# Mutating a nanobody against a Bacillaceae cupin

The target was a cupin from Bacillaceae, possibly a single domain of the protein.

Target sequence: MKLLSFQVESGRLITDFGSDFVHQLVTRFEGEAAVSLVHLPPGGTIGMHEARVPQLMIVCCGSAEVCGSNSRFSSVKAGDAAFWTTGERHETISDEGMTALILESPVLKEQDFKL

Starting nanobody: QVQLQESGGGLVQPGGSLRLSCAASGDISSIKVVGWYRQAPGHQRELVAVKVGERYESYTESVKGRFTISRDNARKMVYLQMNSLKPEDTAVYYCNAAPSFNFFLDGGAPDYWGQGTQVTVSS

A model of the two together, with the target as the first chain:
Amino acid sequence: MKLLSFQVESGRLITDFGSDFVHQLVTRFEGEAAVSLVHLPPGGTIGMHEARVPQLMIVCCGSAEVCGSNSRFSSVKAGDAAFWTTGERHETISDEGMTALILESPVLKEQDFKL
Amino acid sequence: QVQLQESGGGLVQPGGSLRLSCAASGDISSIKVVGWYRQAPGHQRELVAVKVGERYESYTESVKGRFTISRDNARKMVYLQMNSLKPEDTAVYYCNAAPSFNFFLDGGAPDYWGQGTQVTVSS
């Protein structure tokens, strides 16, 4: 499991066209993907299972505890992400509830993401 | 329904090669993902390789660069070429077929599994 941060500090301020926002590129690729939202209620769980393809989970709101191959849980909150590789078993638990975006694709690689 | 049958397992020395085959029969029209899993005695079954459609493949880290998954749609065959075999590759290898790589889209729909073929790598 690799933990990633997409917090404001990792982004770039954009002023083009009179804008005032921070842009953060998550990734870019060509290939098949599934993109989903997951809504965990308070006390909700995504049970332990393997990733069939590489998977990125980006926390949109709330918080969770996530683990990968070592079964050690780490905290993630809005703007944080977890990346799991093909075959990696993983689990997510949320006490307060969480919404996350999940990107799954056979073409994603760990090196596509800078920490 | 889909039925899967593996073949090509056997005994091989370290550094050797084997090619596993998986013959599919039945209605494969809904099958988007095919793959190979393995299980050693006393271990959980683990994913080794997947083929998504006809273009994309992915591998667990322990087999990258040594194993190659391939698919022949005309013959309804899936293959696993295993090179540079190691004692830790010793396991029963299972062919798998699924409607999607996204487990939320699988929605309780069953995967299809073969009976398994034994691969033994010993000096």
């Amino acid at each position: 499991m690799k933990l990633l941060s997409f917090q404001v500090e990792s982004g770039r301020l954009i002023t083009d066209f009179g804008s005032d926002f921070v842009h953060q590129l998550v990734t870019r690729f060509e290939g098949e993907a599934a993109v989903s939202l997951v809504h965990l209620p308070p006390g909700g769980t995504i049970g332990m299972h393997e990733a069939r393809v590489p998977q990125l989970m980006i926390v949109c709101c709330g918080s969770a505890e996530v683990c990968g191959s070592n079964s050690r849980f780490s905290s993630v909150k809005a703007g944080d992400a977890a990346f799991w590789t093909t075959g990696e078993r993983h689990e997510t638990i949320s006490d307060e509830g969480m919404t996350a975006l999940i990107l799954e694709s056979p073409v994603l690689k760990e090196q596509d993401f800078k920490l | 329904q889909v039925q899967l049958q593996e073949s090509g397992g056997g005994l091989v020395q370290p550094g050797g090669s084997l090619r596993l085959s998986c013959a599919a029969s039945g209605d494969i029209s809904s099958i988007k993902v095919v793959g190979w899993y393995r299980q050693a005695p006393g271990h959980q079954r683990e994913l080794v390789a997947v083929k998504v459609g006809e273009r994309y493949e992915s591998y667990t880290e322990s087999v990258k660069g040594r194993f190659t998954i391939s698919r022949d749609n005309a013959r309804k065959m899936v293959y696993l070429q295993m090179n540079s075999l190691k004692p830790e590759d010793t396991a029963v290898y299972y062919c798998n077929a699924a409607p999607s790589f996204n487990f939320f889209l699988d929605g309780g729909a069953p995967d299809y599994w073969g009976q398994g073929t034994q691969v033994t790598v010993s000096s």

The target site combined strand residues, including Ala34, His49 and Glu104, with loop residues, including Glu32, Arg52, Thr86 and Pro106. All structures and binding outcomes here were computed, not measured. Numbering is sequential along each chain and follows no antibody scheme. Each mutant was built on and compared with the best design so far, called the template.

## 1. F104L

Phe104, in the binder's CDR3 loop, had no steady target contact. The predicted effect of F104L was weaker binding. Leucine found no partner either, while a hydrogen bond to target Glu50 passed from binder Tyr37 to the backbone of binder Leu47. These contacts did not clearly explain the loss.

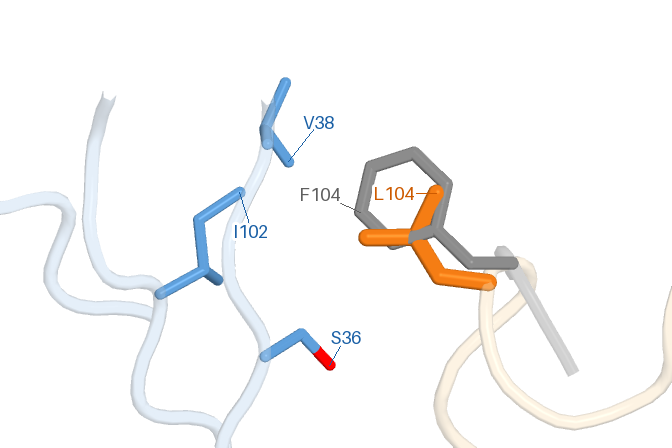
F104L with target Ser36, Val38 and Ile102 (old side chain gray, new one orange, target residues blue). Each close-up shows one of several predicted models, with close polar atoms joined by dashes; the discussion ignores those that don't recur across predictions.

## 2. F104I/D106V

In CDR3, Phe104 lacked a steady partner and Asp106 only grazed target Arg52. F104I/D106V was predicted to be a worse binder. Neither new side chain engaged the target, and the hydrogen bond to target Glu50 shifted as before. Two β-branched residues may have suited the loop's shape poorly.

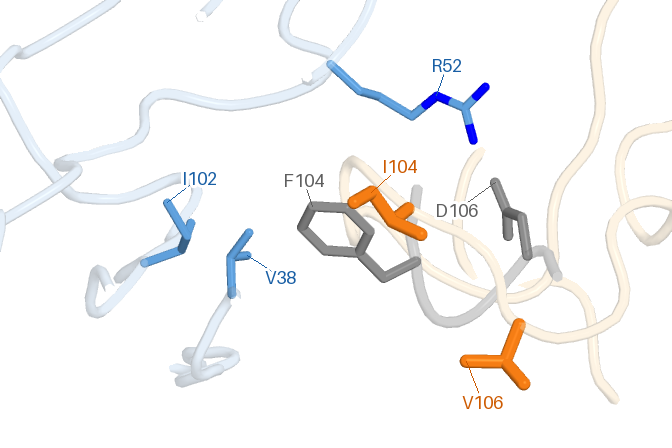
F104I/D106V with target Val38, Arg52 and Ile102.

## 3. N102S/F104L

CDR3 Asn102 lay against target Ala34 and Glu104, hydrogen-bonding to the latter, while binder Phe104 made no lasting contact. For N102S/F104L, modelled binding improved, and this mutant became the template. Serine kept the hydrogen bond, and leucine brushed target Ser36, Ile102 and Glu104. Since F104L alone had fared worse, the serine appeared to make the difference, perhaps by letting the loop settle closer to the strands.

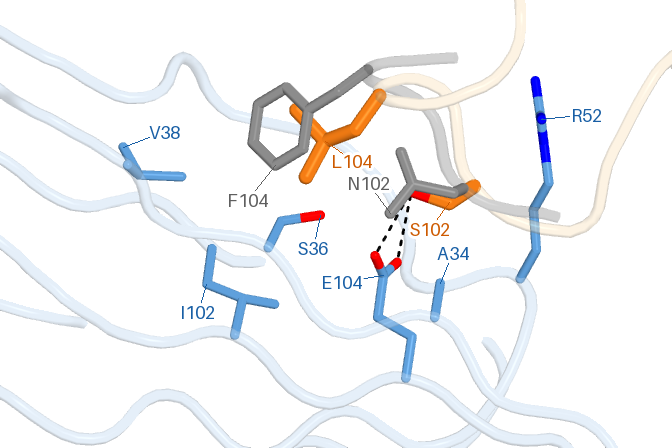
N102S/F104L with target Ala34, Ser36, Ile102 and Glu104.

## 4. Y56I/D111R

CDR2 Tyr56 rested on target Gly31, Glu32, Pro106 and Val107, and CDR3 Asp111 formed a salt bridge with target Arg52. The call for Y56I/D111R was that predicted binding was sharply down. The nanobody could not be placed reliably, leaving its contacts unknown. Repulsion between the new arginine and target Arg52 was plausible, though the lost ring may also have mattered.

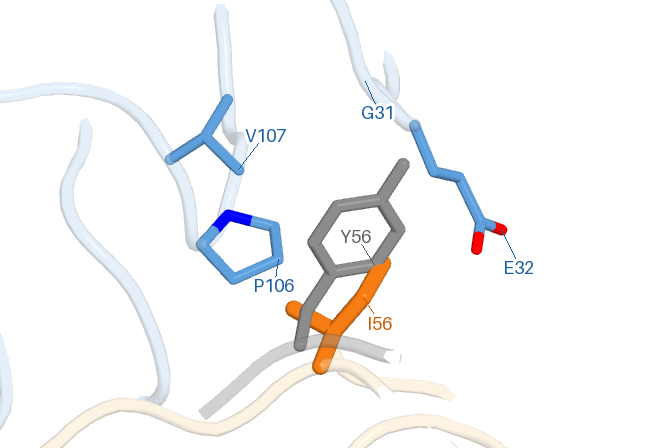
Y56I with target Gly31, Glu32, Pro106 and Val107.

## 5. S58I/F103D

CDR2 Ser58 hydrogen-bonded to target Thr86, and CDR3 Phe103 leaned on target His49. S58I/F103D was predicted to lower affinity. Isoleucine touched target Val53, Thr86 and Pro106 but gave up the hydrogen bond. Aspartate hydrogen-bonded to target His49 and Gln55, yet brought its negative charge close to target Glu104. That repulsion and the cost of burying a carboxylate may have outweighed the new bonds.

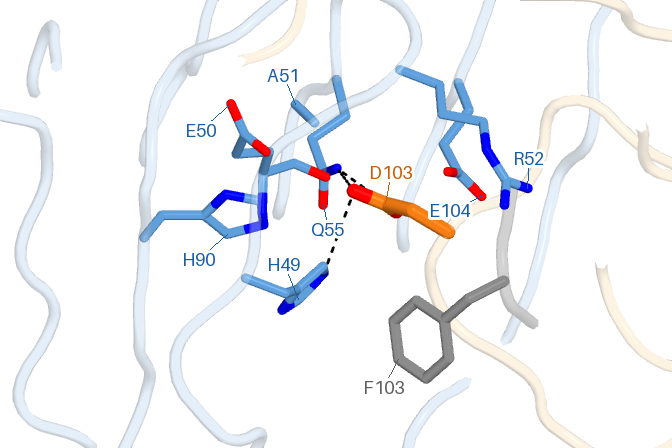
F103D with target His49, Gln55 and Glu104.

## 6. S102V/F103Y

In CDR3, Ser102 hydrogen-bonded to target Glu104 and Phe103 met target His49. The computed effect of S102V/F103Y was much weaker binding. No trustworthy arrangement of the complex emerged. Valine has no hydroxyl to offer the glutamate, and tyrosine's added hydroxyl may not have fitted, but their effects could not be separated.

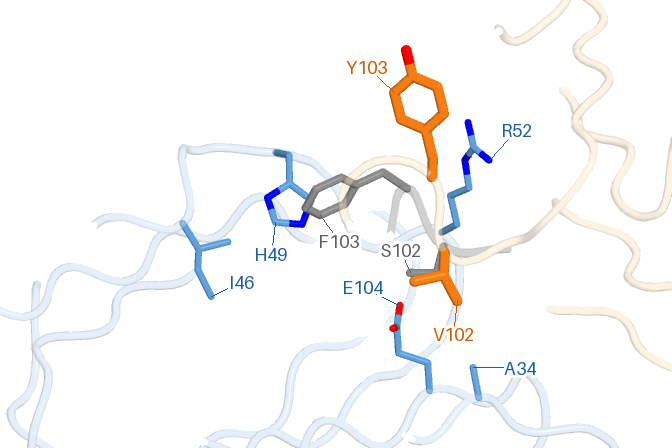
S102V/F103Y with target Ala34, His49 and Glu104.

## 7. D106S/G107P

In this template, CDR3 Asp106 formed a salt bridge with target Arg52, while neighboring Gly107 had no steady partner. D106S/G107P was predicted to be a better binder and was carried forward. Neither new residue held a target contact, so the interface did not explain the gain. Proline restricts the backbone far more than glycine and might have steadied the loop.

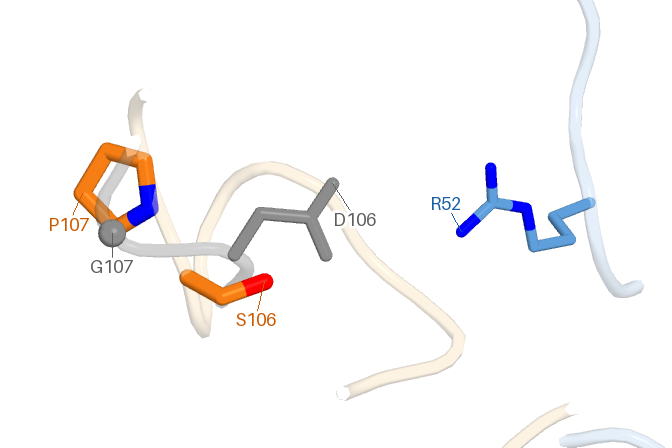
D106S/G107P with target Arg52.

## 8. S30R/S58A

CDR1 Ser30 made no stable contact, and CDR2 Ser58 hydrogen-bonded to target Thr86. For S30R/S58A, modelled binding deteriorated. Arginine found no partner, and alanine touched the threonine without bonding to it. Binder Tyr56 also lost target Gly31 and Glu32, and binder Leu47 lost target Arg52, suggesting a wider loosening that could not be pinned on either mutation.

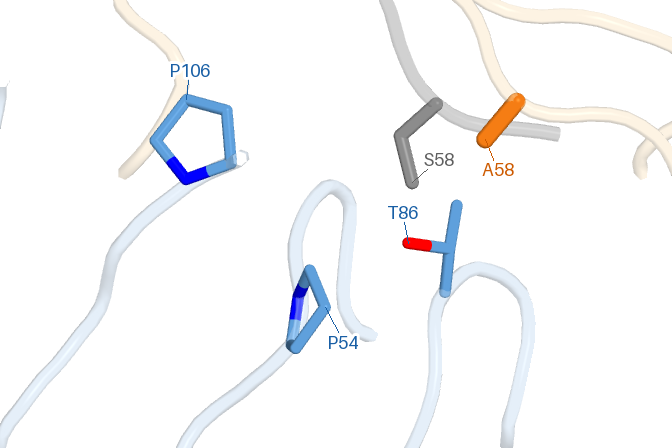
S58A with target Pro54, Thr86 and Pro106.

## 9. Y56L/S102D

Binder Tyr56 spanned the target loops carrying Glu32 and Pro106, and binder Ser102 hydrogen-bonded to target Glu104. The computed call for Y56L/S102D was that binding was down. Leucine kept target Glu32 and Pro106 but lost Gly31 and Val107. Aspartate replaced a hydrogen bond with two neighboring negative charges, a likely penalty.

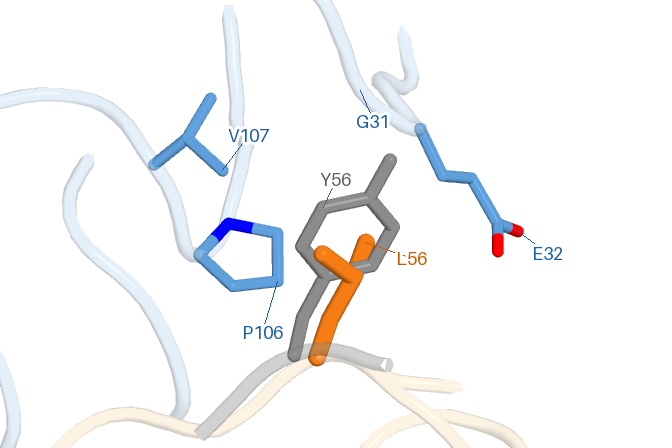
Y56L with target Gly31, Glu32, Pro106 and Val107.

## 10. K32H

Lys32, in the binder's CDR1, formed a salt bridge with target Glu32. K32H was predicted to enhance affinity and became the template. Histidine both hydrogen-bonded to the glutamate and lay against it. A compact ring may have served better than flexible lysine, since salt bridges exposed to water often contribute little.

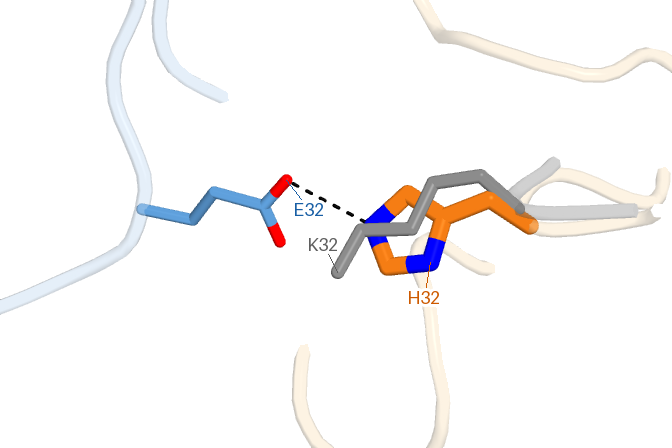
K32H with target Glu32.

## 11. V50L/Y56T

In CDR2, Val50 contacted target Arg52, and Tyr56 covered target Gly31, Glu32, Pro106 and Val107. The predicted effect of V50L/Y56T was weaker binding. Leucine left the arginine and only skimmed target Val53 and Pro106. Threonine lost target Val107 but bonded to the backbone of target Glu32. Binder Leu47 and Ser58 also lost contacts, so the larger leucine may have displaced this face.

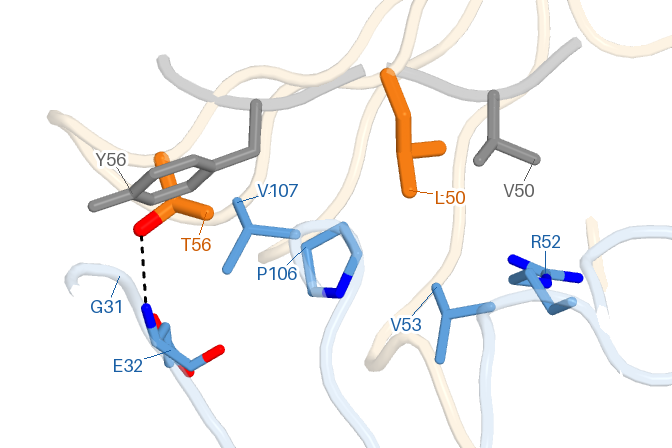
V50L/Y56T with target Glu32, Arg52, Val53 and Pro106.

## 12. H32M/L105I

Binder His32 hydrogen-bonded to target Glu32, and CDR3 Leu105 sat against target Ala34. H32M/L105I was modelled as a worse binder. Isoleucine preserved the alanine contact, but methionine made no steady contact. Losing a polar partner for the glutamate seemed the likelier cause, despite contacts gained elsewhere.

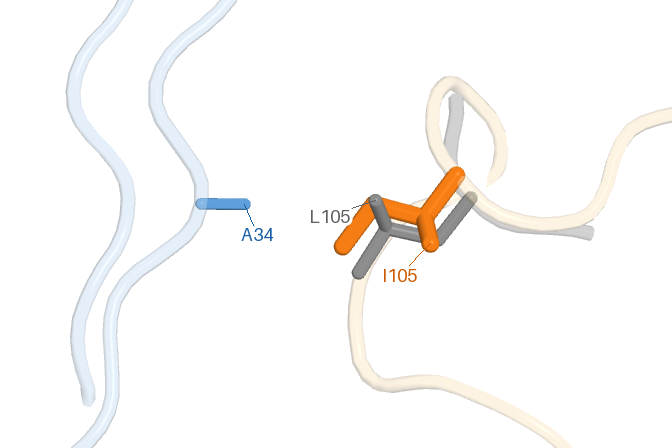
L105I with target Ala34.

## 13. V50Q/S58M

Binder Val50 lay against target Arg52, and binder Ser58 hydrogen-bonded to target Thr86. For V50Q/S58M, predicted binding deteriorated. Glutamine bonded to the arginine's backbone, but methionine scarcely reached the threonine, and framework Leu47 lost both of those target residues. The longer side chains may have held the surfaces apart.

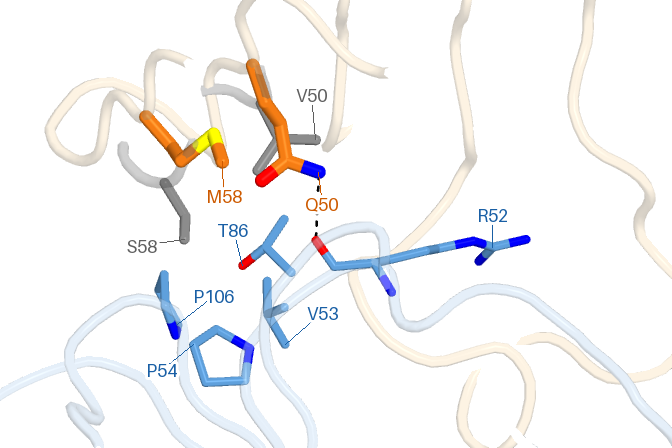
V50Q/S58M with target Arg52, Val53 and Thr86.

## 14. Y59E

CDR2 Tyr59 made only glancing contact with target Thr86. The call for Y59E was that predicted binding was flat, and the template stayed. Glutamate's contact was equally faint, suggesting that this position was too peripheral for its chemistry to matter much.

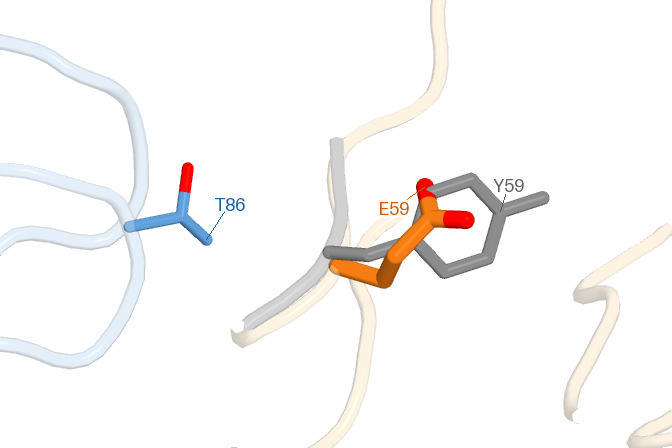
Y59E with target Thr86.

## 15. Y59R/D111Y

Binder Tyr59 grazed target Thr86, and binder Asp111 paired with the charge of target Arg52. Y59R/D111Y was predicted to preserve affinity and was not adopted. The new arginine remained peripheral. Tyrosine lay against target Arg52, which also gained a hydrogen bond from binder Asn96. Together these may have compensated for the salt bridge.

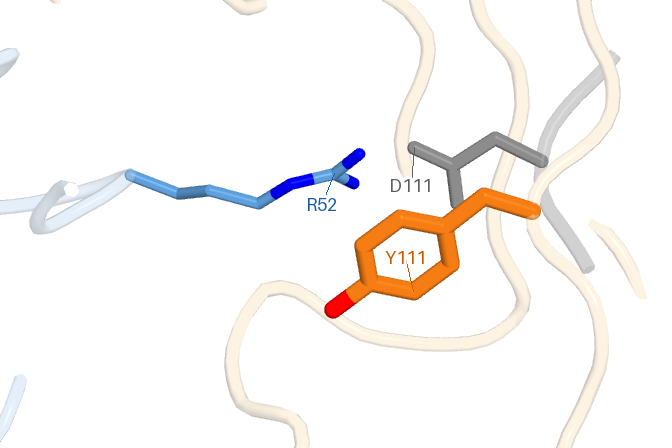
D111Y with target Arg52.

## 16. H32N/F103T

Binder His32 touched and hydrogen-bonded to target Glu32, while binder Phe103 rested on target His49. The computed effect of H32N/F103T was much weaker binding. Asparagine kept only the hydrogen bond, and threonine merely brushed target His49, Glu50, Arg52 and Glu104. Removing both rings probably cost close packing that smaller residues could not supply.

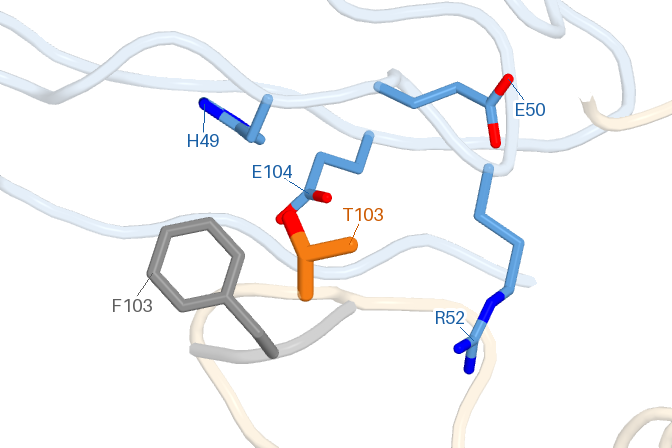
F103T with target His49, Glu50, Arg52 and Glu104.

## 17. A98H/L105V

In CDR3, Ala98 just reached target Arg52 and Leu105 contacted target Ala34. A98H/L105V was predicted to be a worse binder. Histidine lay against the arginine and hydrogen-bonded to it, whereas the shorter valine nearly lost the alanine. Either reduced hydrophobic contact or the added bulk of histidine could have outweighed the new bond.

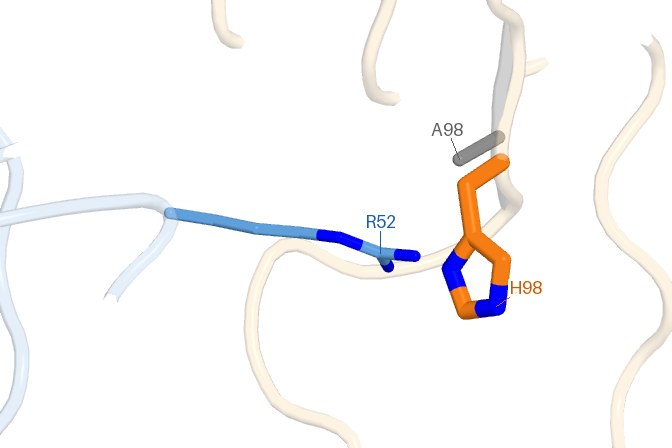
A98H with target Arg52.

## 18. S58A/A109E

Binder Ser58 hydrogen-bonded to target Thr86, and CDR3 Ala109 had no steady partner. For S58A/A109E, modelled binding stayed about the same, and the template was retained. Alanine touched the threonine without bonding, and glutamate stayed free. New hydrogen bonds, from binder Tyr37 to target Arg52 and from the binder's Leu47 backbone to target Glu50, may have offset any loss.

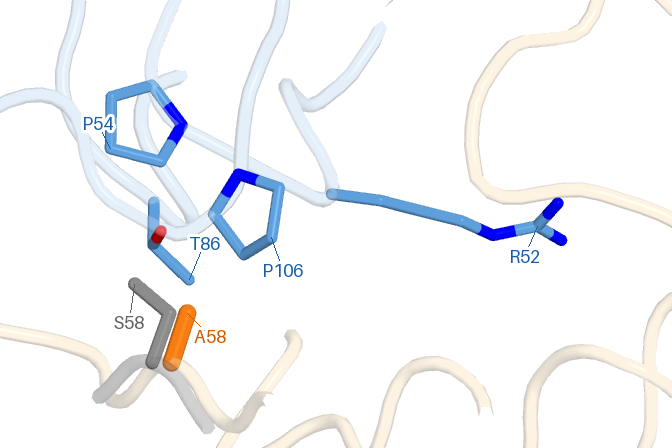
S58A with target Arg52, Pro54, Thr86 and Pro106.

## 19. Y56D/S58A

Binder Tyr56 covered target Gly31, Glu32, Pro106 and Val107, and binder Ser58 bonded to target Thr86. The computed call for Y56D/S58A was that binding was flat, so the template stood. Aspartate kept target Pro106 and Val107 and hydrogen-bonded to the backbone of target Glu32, while alanine met target Thr86 and Pro106. The backbone bond may have made up for the missing ring.

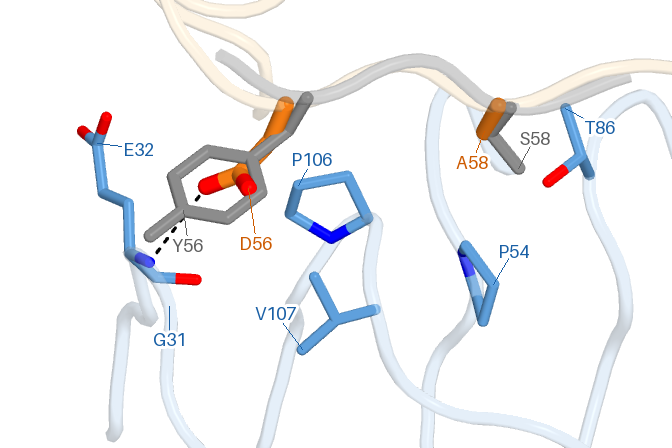
Y56D/S58A with target Glu32, Thr86, Pro106 and Val107.

## The resulting design

The best design was mutant 10, carrying K32H/N102S/F104L/D106S/G107P. It was predicted to bind far better than the starting nanobody, with moderate confidence in the modelled interface.

Final sequence: QVQLQESGGGLVQPGGSLRLSCAASGDISSIHVVGWYRQAPGHQRELVAVKVGERYESYTESVKGRFTISRDNARKMVYLQMNSLKPEDTAVYYCNAAPSFSFLLSPGAPDYWGQGTQVTVSS

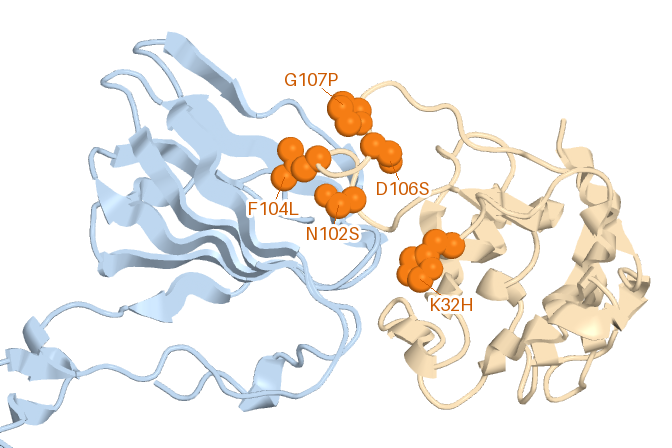
The final complex, with the target pale blue, the binder pale orange and the mutated side chains as orange spheres.

## What this target wants from a binder

The predictions favored a CDR3 with a small hydrogen-bond donor, Ser102, facing target Glu104 amid hydrophobic side chains. Binder Phe103 met target His49, and binder Leu105 met target Ala34. Binder Phe101, never mutated, spread across target Glu32, Ala33, Ala34, Val53 and Glu104. Further along CDR3, Ser106 and Pro107 were favored as a pair without steady target contact.

Elsewhere on the binder, the predictions favored histidine at 32 against target Glu32, with Leu47, Val50, the Ser100 backbone and Asp111 around target Arg52. Tyr56 and a small residue at 58 covered the target's Pro106 and Thr86 loops. Binder position 59 accepted either charge, and aspartate at 56 and tyrosine at 111 were each tolerated in a double mutant.

The predictions disfavored binders with acids at 102 or 103 near target Glu104, arginine at 111 near target Arg52, larger residues at 50 or 58, or any tested replacement of Phe103. All of these came in paired mutations, so their individual costs remained inferences. Extra hydrogen bonds alone were a poor guide, since several mutants gained them and still lost predicted affinity.